Substitutions in an antibody Fv designed against a Segatella copri glycosyltransferase

The target was a glycosyltransferase from Segatella copri, possibly a single domain of it: MEKKKEEVTELTDYKWFCFNGEPFMMYVSHDNAEHATTDFFDMNYNRLPLRMKDPNSDNPPAKPKEFEEMREYAKVLSRHIPFLRVDFYVISHKVYFGELTFFHNAGFCKVKPDKWNIKLGKLVKL

The starting Fv, with residues numbered sequentially along VH and VL, was: VH: EVQLQQSGPELVKPGASVKISCKASGYTSDNFKMNWVKQSHGKNLEWIGLIRFLIGFARYNQKFKGKATLTVDKSSRTAYMELLSLTSEDSAVYYCARPSNLLTYLSVWGAGTTVTVSS VL: DIQMTQTTSSLSASLGDRVTISCRASQDIMGQLHWYQQKPDGTVNLLIFYASTLQSGVPSRFSGSGSGTDYSLTISNLEQEDIATYFCQQKLDRVTTFGGGTKLEIK

In silico complex, binder last:
Amino acid sequence: MEKKKEEVTELTDYKWFCFNGEPFMMYVSHDNAEHATTDFFDMNYNRLPLRMKDPNSDNPPAKPKEFEEMREYAKVLSRHIPFLRVDFYVISHKVYFGELTFFHNAGFCKVKPDKWNIKLGKLVKL
Amino acid sequence: EVQLQQSGPELVKPGASVKISCKASGYTSDNFKMNWVKQSHGKNLEWIGLIRFLIGFARYNQKFKGKATLTVDKSSRTAYMELLSLTSEDSAVYYCARPSNLLTYLSVWGAGTTVTVSS
Amino acid sequence: DIQMTQTTSSLSASLGDRVTISCRASQDIMGQLHWYQQKPDGTVNLLIFYASTLQSGVPSRFSGSGSGTDYSLTISNLEQEDIATYFCQQKLDRVTTFGGGTKLEIK
Repeated sequence: MEKKKEEVTELTDYKWFCFNGEPFMMYVSHDNAEHATTDFFDMNYNRLPLRMKDPNSDNPPAKPKEFEEMREYAKVLSRHIPFLRVDFYVISHKVYFGELTFFHNAGFCKVKPDKWNIKLGKLVKL
Repeated sequence: EVQLQQSGPELVKPGASVKISCKASGYTSDNFKMNWVKQSHGKNLEWIGLIRFLIGFARYNQKFKGKATLTVDKSSRTAYMELLSLTSEDSAVYYCARPSNLLTYLSVWGAGTTVTVSS
Repeated sequence: DIQMTQTTSSLSASLGDRVTISCRASQDIMGQLHWYQQKPDGTVNLLIFYASTLQSGVPSRFSGSGSGTDYSLTISNLEQEDIATYFCQQKLDRVTTFGGGTKLEIK
């Protein structure tokens, strides 16, 4: 007899764009079986006017209680790294590392409007 | 050292379902993503999806939604993929693969499970 | 979805040769490009990650290069054990995709 594990059907990822120990922005990706949304925030949790492939949410997520905890982890992990994306997720108020993405050039995922691509590119210092 | 042991070959009839397994060992944290990859006729690799082993959340390539179902059993350290409503187009080798760390590249691969759908 | 194209599906070369395998992305993937080797018995190994970094245990005769949309894998001093099919993979978005593969044979 096979026992079924409880399934998580929705997940919110917190993806932090960091430049040499300085988190600059974070985007929140909410994913379920049918679609995903993304929303971008500055370090004061103000929603930024930009998007990627996925649409912005009509009801953007509230600031997680763990925001400052994640920010501190992202600062430490990105020290001495020109451009690092640090991914987290939160289950039962506990922060988990999702993955780390190293970017070795100024390019990254295209966002709209294009001025943001230029702005982010200028943050990379060698 | 992380290792992935996949279940043996499957010979199945059209219209049936099959569930194949991938047992993981040699790691200390369940916080990883198990990926599944289809290889047709020894050629094309297609990403089916992944499941976050710790929490059982699956993400699918749109092409495989409704065809594949990914699940995990943490107590047995095993990931599963079920293929539904099999046709000859589902005959392939199926791999599980994962990173050995928190990075994105697939450093650890299973040996593959051959699924043959015969009339 | 980001398409990955390996225009050469099959390649024949002699032992000791230097071969280059190309991979092109449909958009800039910012070096998020990985190379895998599949041996004739089906065994799949990671060779190179982030376009140019060798995985531990991979011989130094393998190298990777490229940026933006254009990437390549180079094998110098080809050996018998290098008979395999080589796949590139992008992991920039939530949906990862593979190139069609390049089968390398010794003539």

All structures and outcomes described here came from computation, and none was measured in an experiment.

The first design, VH R52Y, was predicted to improve binding over the starting Fv. The arginine had packed against target L11 and formed a salt bridge with D13. Tyrosine gave up the bridge but lay against both L11 and Y89, while VH I55 lost contact with L11. An aromatic ring appeared to suit this partly hydrophobic site better than a flexible charged chain, and the design became the current lead.

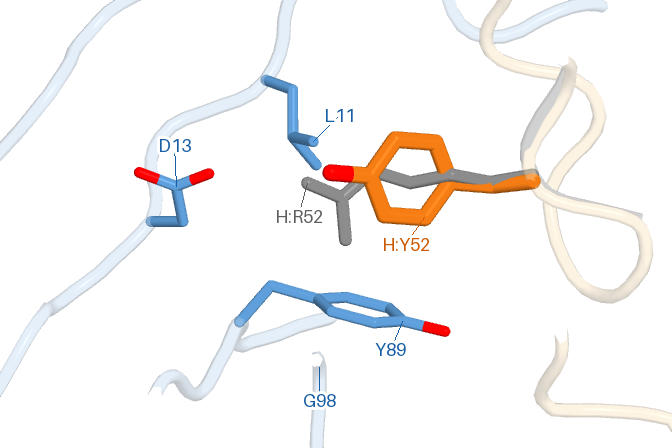
VH R52Y near target L11, D13 and Y89, with the old side chain in gray, the new one in orange and target residues in blue. These views use one predicted model apiece and draw its polar contacts as dashes; the text follows the consensus of the predictions, so the two can differ.

VH N31P was predicted to impair binding. The asparagine had hydrogen bonded to target Y89 and the backbone of F97, whereas proline, which has no hydrogen bond donor, made no lasting contact. New packing of VH F32 against target F97 and G98, and of VL Q32 against T101, apparently did not compensate. N31 was retained.

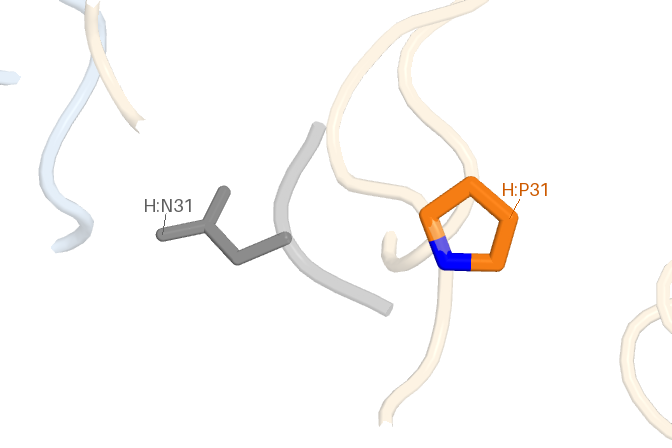
VH N31P, with the old binder laid onto the new pose and no target residue close enough to be drawn.

Combining VH L54E/Y105F with VL T53N/T96P also impaired predicted binding. Only VH position 54 consistently touched the target, packing against Y96 as either leucine or glutamate, and elsewhere VL L92 lost contact with target C109. A carboxylate may have been a poorer partner for the aromatic ring, but its effect could not be separated from the others. None of the substitutions was kept.

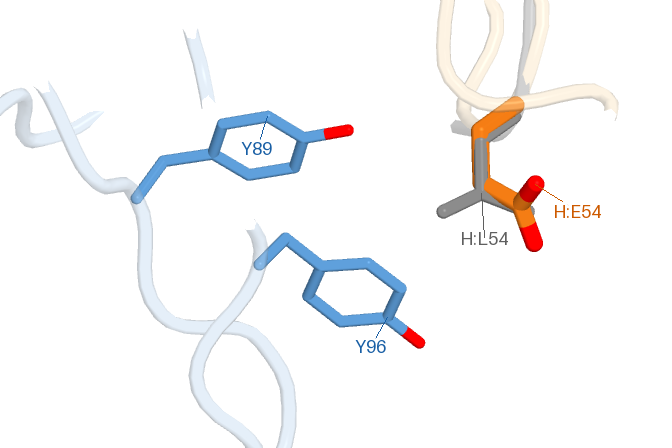
VH L54E beside target Y89 and Y96.

A large loss of binding was predicted for VH N31L/L103F with VL Q32L/Y50E. In the current lead, VH N31 hydrogen bonded to target Y89 and F97, VH L103 packed against L100 and F102, VL Q32 hydrogen bonded to the F102 backbone, and VL Y50 lay against F102 and H104. The new design could not be placed reliably on the target, so its contacts were unknown. Replacing both amides with leucine removed their side chains' ability to hydrogen bond, a plausible but unproven cause. The design was discarded.

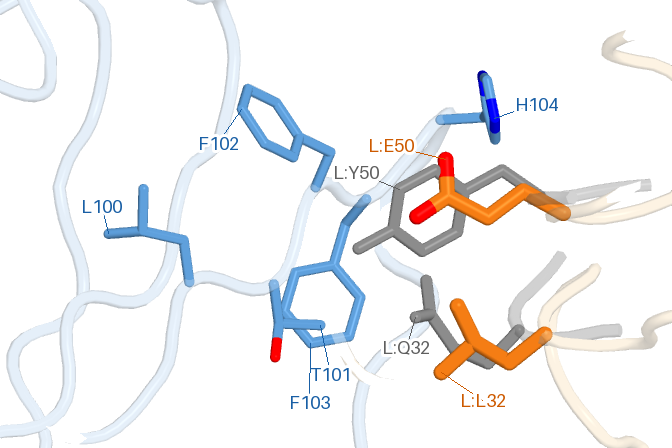
VL Y50E and Q32L with target L100, T101, F102, F103 and H104.

VH N31S with VL D28E was predicted to impair binding. Serine preserved the hydrogen bond to the target F97 backbone but lost the one to Y89. VL D28 had made no stable contact, and glutamate only grazed target K110. Together with the proline result, this suggested that VH position 31 needed an amide able to engage both partners, although the serine was not tested alone. The current lead was unchanged.

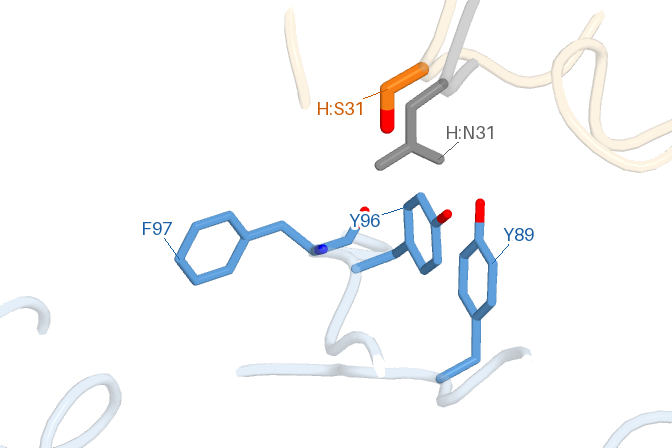
VH N31S with target Y89, Y96 and F97.

For VL Y50E/R94D, the prediction was improved binding. VL Y50 had packed against target F102 and H104; glutamate left F102 but stayed against H104 and gained a hydrogen bond to it. VL R94 had formed salt bridges with target D31 and D54 and a hydrogen bond to S29, whereas aspartate sat near the like charges of D13 and E99. Elsewhere, VL D1 gained a salt bridge with target K53, VL M30 packed against F83 and VL Q32 against T101, while VH K65 lost its hydrogen bond to the A33 backbone. The contacts at position 94 did not explain the gain, which may have come from the H104 bond or the wider rearrangement. Both substitutions entered the current lead.

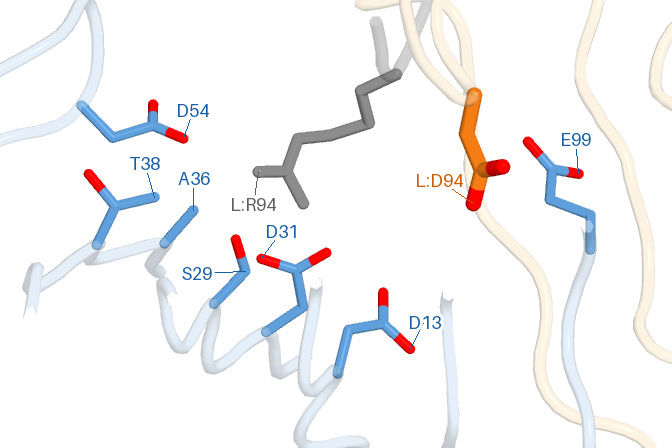
VL R94D among target D13, S29, D31, D54 and E99.

VL M30F left predicted binding essentially unchanged. Methionine had packed against target F83 and F103, and phenylalanine packed against F103 and F108, while the salt bridge from VL D1 to target K53 disappeared. This aromatic patch seemed to accept either large hydrophobic side chain, and methionine stayed in the current lead.

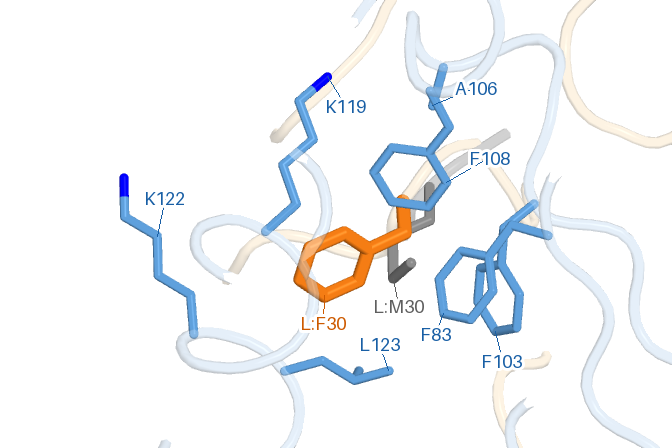
VL M30F near target F83, F103 and F108.

VH I55V/T104P was predicted to improve binding. Isoleucine had touched target V8, Y89 and I91, while the smaller valine touched only I91. Proline packed against target E99 as threonine had. VH R59 gained a hydrogen bond to the target L11 backbone, and VH F57 lost contact with D31. Valine may have let its loop settle closer, or proline may have stiffened CDR-H3, but neither was tested alone. The pair was carried forward.

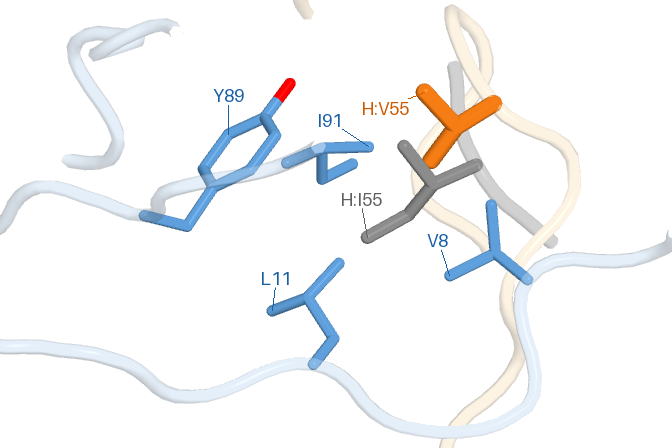
VH I55V with target V8, L11, Y89 and I91.

VH Y52R with VL D94Y was predicted to impair binding severely. In the current lead, VH Y52 packed against target L11 and Y89 and now also hydrogen bonded to D13. Arginine kept L11 and restored the D13 salt bridge but lost Y89. VL D94, though still near target D13, had by then formed a salt bridge with K15, and tyrosine found no stable partner in its place. The hydrogen bonds from VH R59 to target L11 and from VL E50 to H104 also disappeared, as did the packing of VH P104 against E99. Both substitutions probably contributed, and neither was kept.

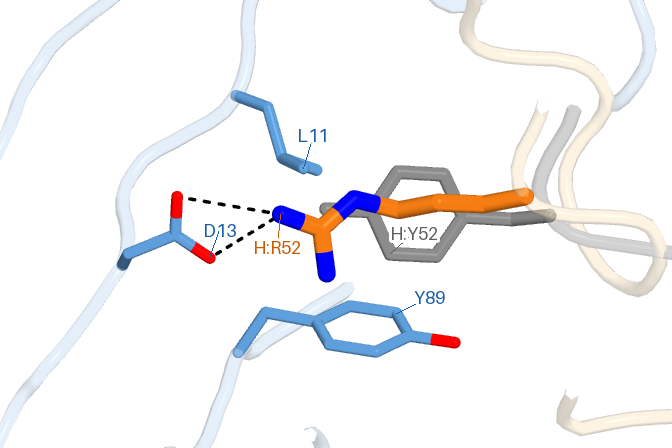
VH Y52R with target L11, D13 and Y89.

Predicted binding improved with VH S29F/F57Y and VL M30F/T96P. VH position 29 and VL position 96 had no consistent target contact before or after, and VH Y57 lay along target V8 to L11 just as phenylalanine had. VL M30 had been packing against target F103, F108 and C109, and F30 extended this to G107 and K110. VL L92 also gained contact with target F103, and VL D94 was no longer close to D13. Broader packing may have helped, but M30F alone had been neutral, so the gain could be assigned only to the combination. It became the current lead.

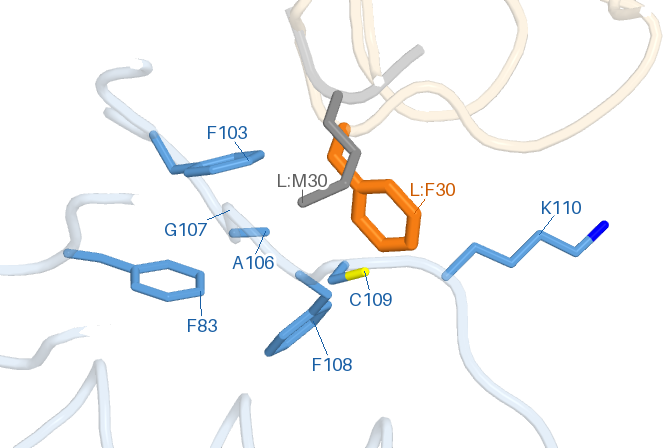
VL M30F with target F103, G107, F108, C109 and K110.

VH Y52W was predicted to impair binding. Tryptophan kept the packing against target L11 and Y89 and added I91 and Y96, but lost the tyrosine's hydrogen bond to D13. VH K33 replaced VH N31 as the hydrogen bond partner of target Y89, VH R59 lost its bond to the L11 backbone, and VL D94 again approached D13. The larger ring seemed to buy extra packing at the expense of the surrounding polar network, and tyrosine was retained.

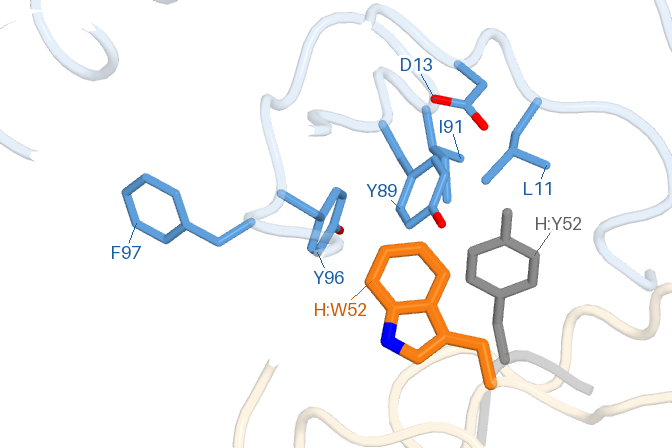
VH Y52W with target L11, D13, Y89, I91 and Y96.

VH V55M likewise impaired binding in the prediction. Valine now packed against target Y89 and I91, and methionine kept both while reaching V8; VL F30 lost contact with target G107. These small differences did not clearly explain the result, although a long, flexible chain may have cost more to order than a compact, branched one. Valine stayed.

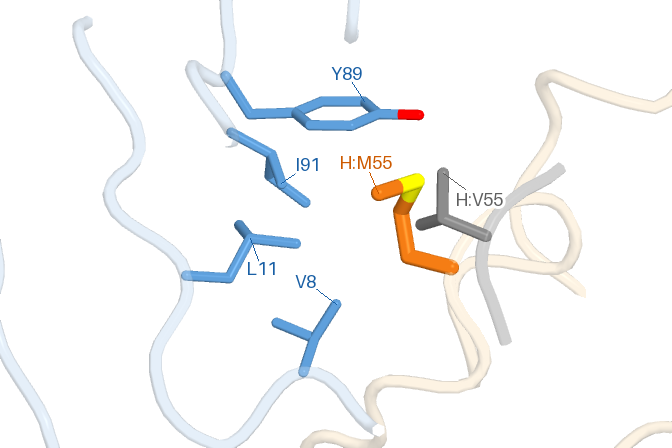
VH V55M with target V8, L11, Y89 and I91.

The design carrying VH V55F and VL F30M was predicted to impair binding. VH F55 kept target I91 but exchanged Y89 for L11 and Y96, and the hydrogen bonds from VH N31 to Y89 and from VH Y52 to D13 were lost. VL M30 kept target F103 but left the G107 to K110 loop for F83 and L123. The polar losses resembled those seen with VH W52, suggesting crowding near target Y89, although the VL substitution may also have mattered. Neither was adopted.

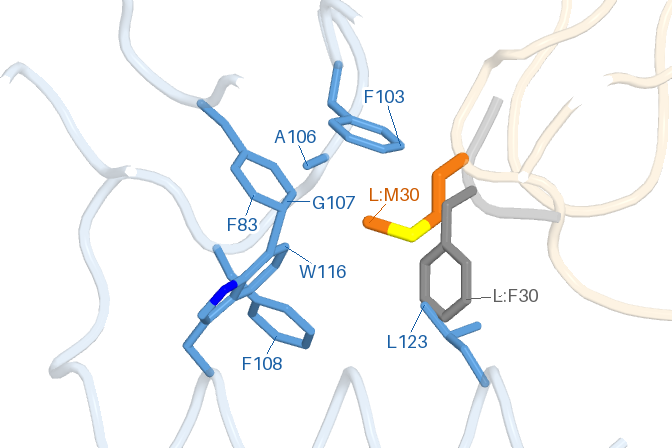
VL F30M with target F83, F103, G107, F108 and L123.

A large impairment of binding was predicted for VH R59E with VL E50R. VH R59 had formed a salt bridge with target D13 and a hydrogen bond to the L11 backbone, and glutamate held neither. VL R50 packed against target F102 but gave up the glutamate's packing and hydrogen bond with H104. VL D1, F30 and Q32 also lost contacts with target K53, F103 and T101, respectively. Each charge reversal removed a complementary polar pairing, so both plausibly contributed. The current lead stood.

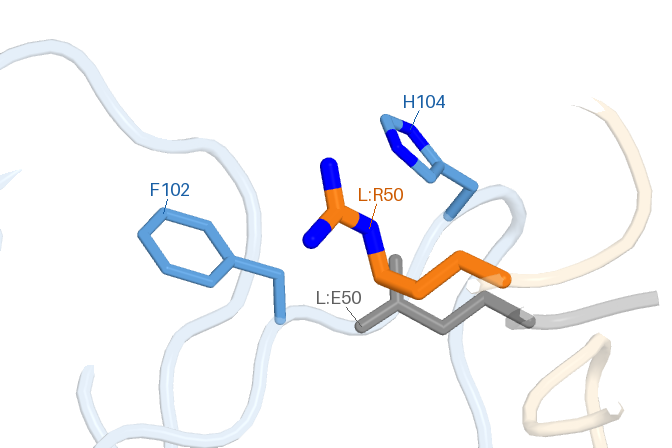
VL E50R beside target F102 and H104.

VH L54Y/V55F with VL F30V/Q32M was predicted to impair binding markedly. VH Y54 stayed against target Y96, and VH F55 added V8 and Y96 to the valine's contacts, but VH Y52 and R59 both lost D13, and R59 also lost the L11 backbone. The smaller VL V30 no longer reached target F103 or K110. VL M32 kept F103 but lost the glutamine's packing against T101 and its hydrogen bond to the F102 backbone. The added bulk in VH and the lost contacts in VL were both possible causes, and the design was set aside.

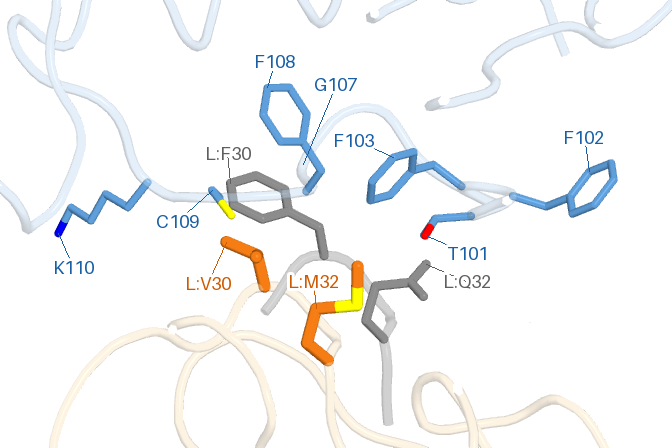
VL F30V and Q32M with target T101 to F103 and G107 to K110.

VL D94Q was predicted to impair binding. The aspartate's salt bridge with target K15 gave way to a hydrogen bond from glutamine to D54, and VL F30 lost contact with target K110. The neutral amide apparently could not replace the charge pair, consistent with the earlier tyrosine result. Aspartate was retained.

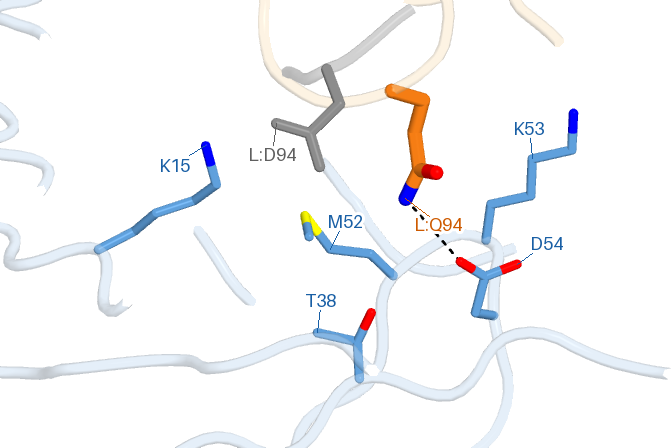
VL D94Q with target K15, M52, K53 and D54.

The best design overall therefore carried VH S29F/R52Y/I55V/F57Y/T104P and VL M30F/Y50E/R94D/T96P. It was predicted to bind far better than the starting Fv, and its interface was modelled with confidence. Its sequence was: VH: EVQLQQSGPELVKPGASVKISCKASGYTFDNFKMNWVKQSHGKNLEWIGLIYFLVGYARYNQKFKGKATLTVDKSSRTAYMELLSLTSEDSAVYYCARPSNLLPYLSVWGAGTTVTVSS VL: DIQMTQTTSSLSASLGDRVTISCRASQDIFGQLHWYQQKPDGTVNLLIFEASTLQSGVPSRFSGSGSGTDYSLTISNLEQEDIATYFCQQKLDDVPTFGGGTKLEIK

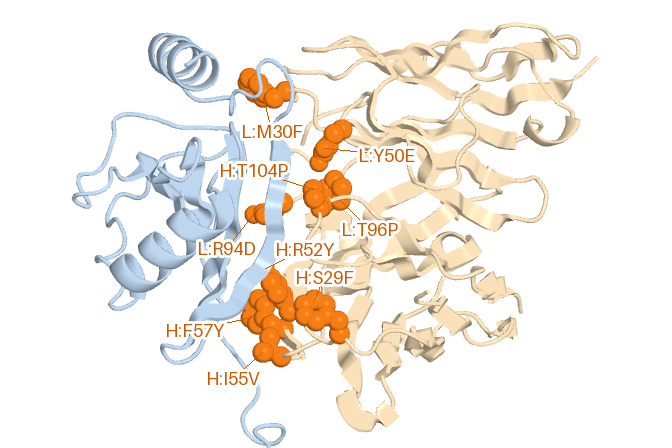
The final complex, with the target in pale blue, the binder in pale orange and side chains that differ from the start as orange spheres.

Overall, the predictions favored hydrophobic packing of the right size, framed by specific polar pairs. In VH, they favored tyrosine at 52 against target L11, Y89 and D13, asparagine at 31 for Y89 and the F97 backbone, and compact valine at 55 against Y89 and I91. Designs with arginine at 59 for target D13, leucine at 54 against Y96 and an aromatic ring at 57 along V8 to L11 also fared best. VH K33 paired with target E99 and VH L102 bonded backbone to backbone with L100, though neither was varied.

In VL, the predictions favored aspartate at 94 for target K15 and, on evidence from combined substitutions, glutamate at 50 for H104, glutamine at 32 for the F102 backbone, and a large hydrophobic residue at 30 against F103 and its adjoining loop. They disfavored tryptophan at VH 52, longer or bulkier residues at VH 55, loss of the amides at VH 31 and VL 32, and joint charge reversal at VH 59 and VL 50. Extra packing did not improve predicted binding when it came with loss of the hydrogen bonds to target D13 and the L11 backbone.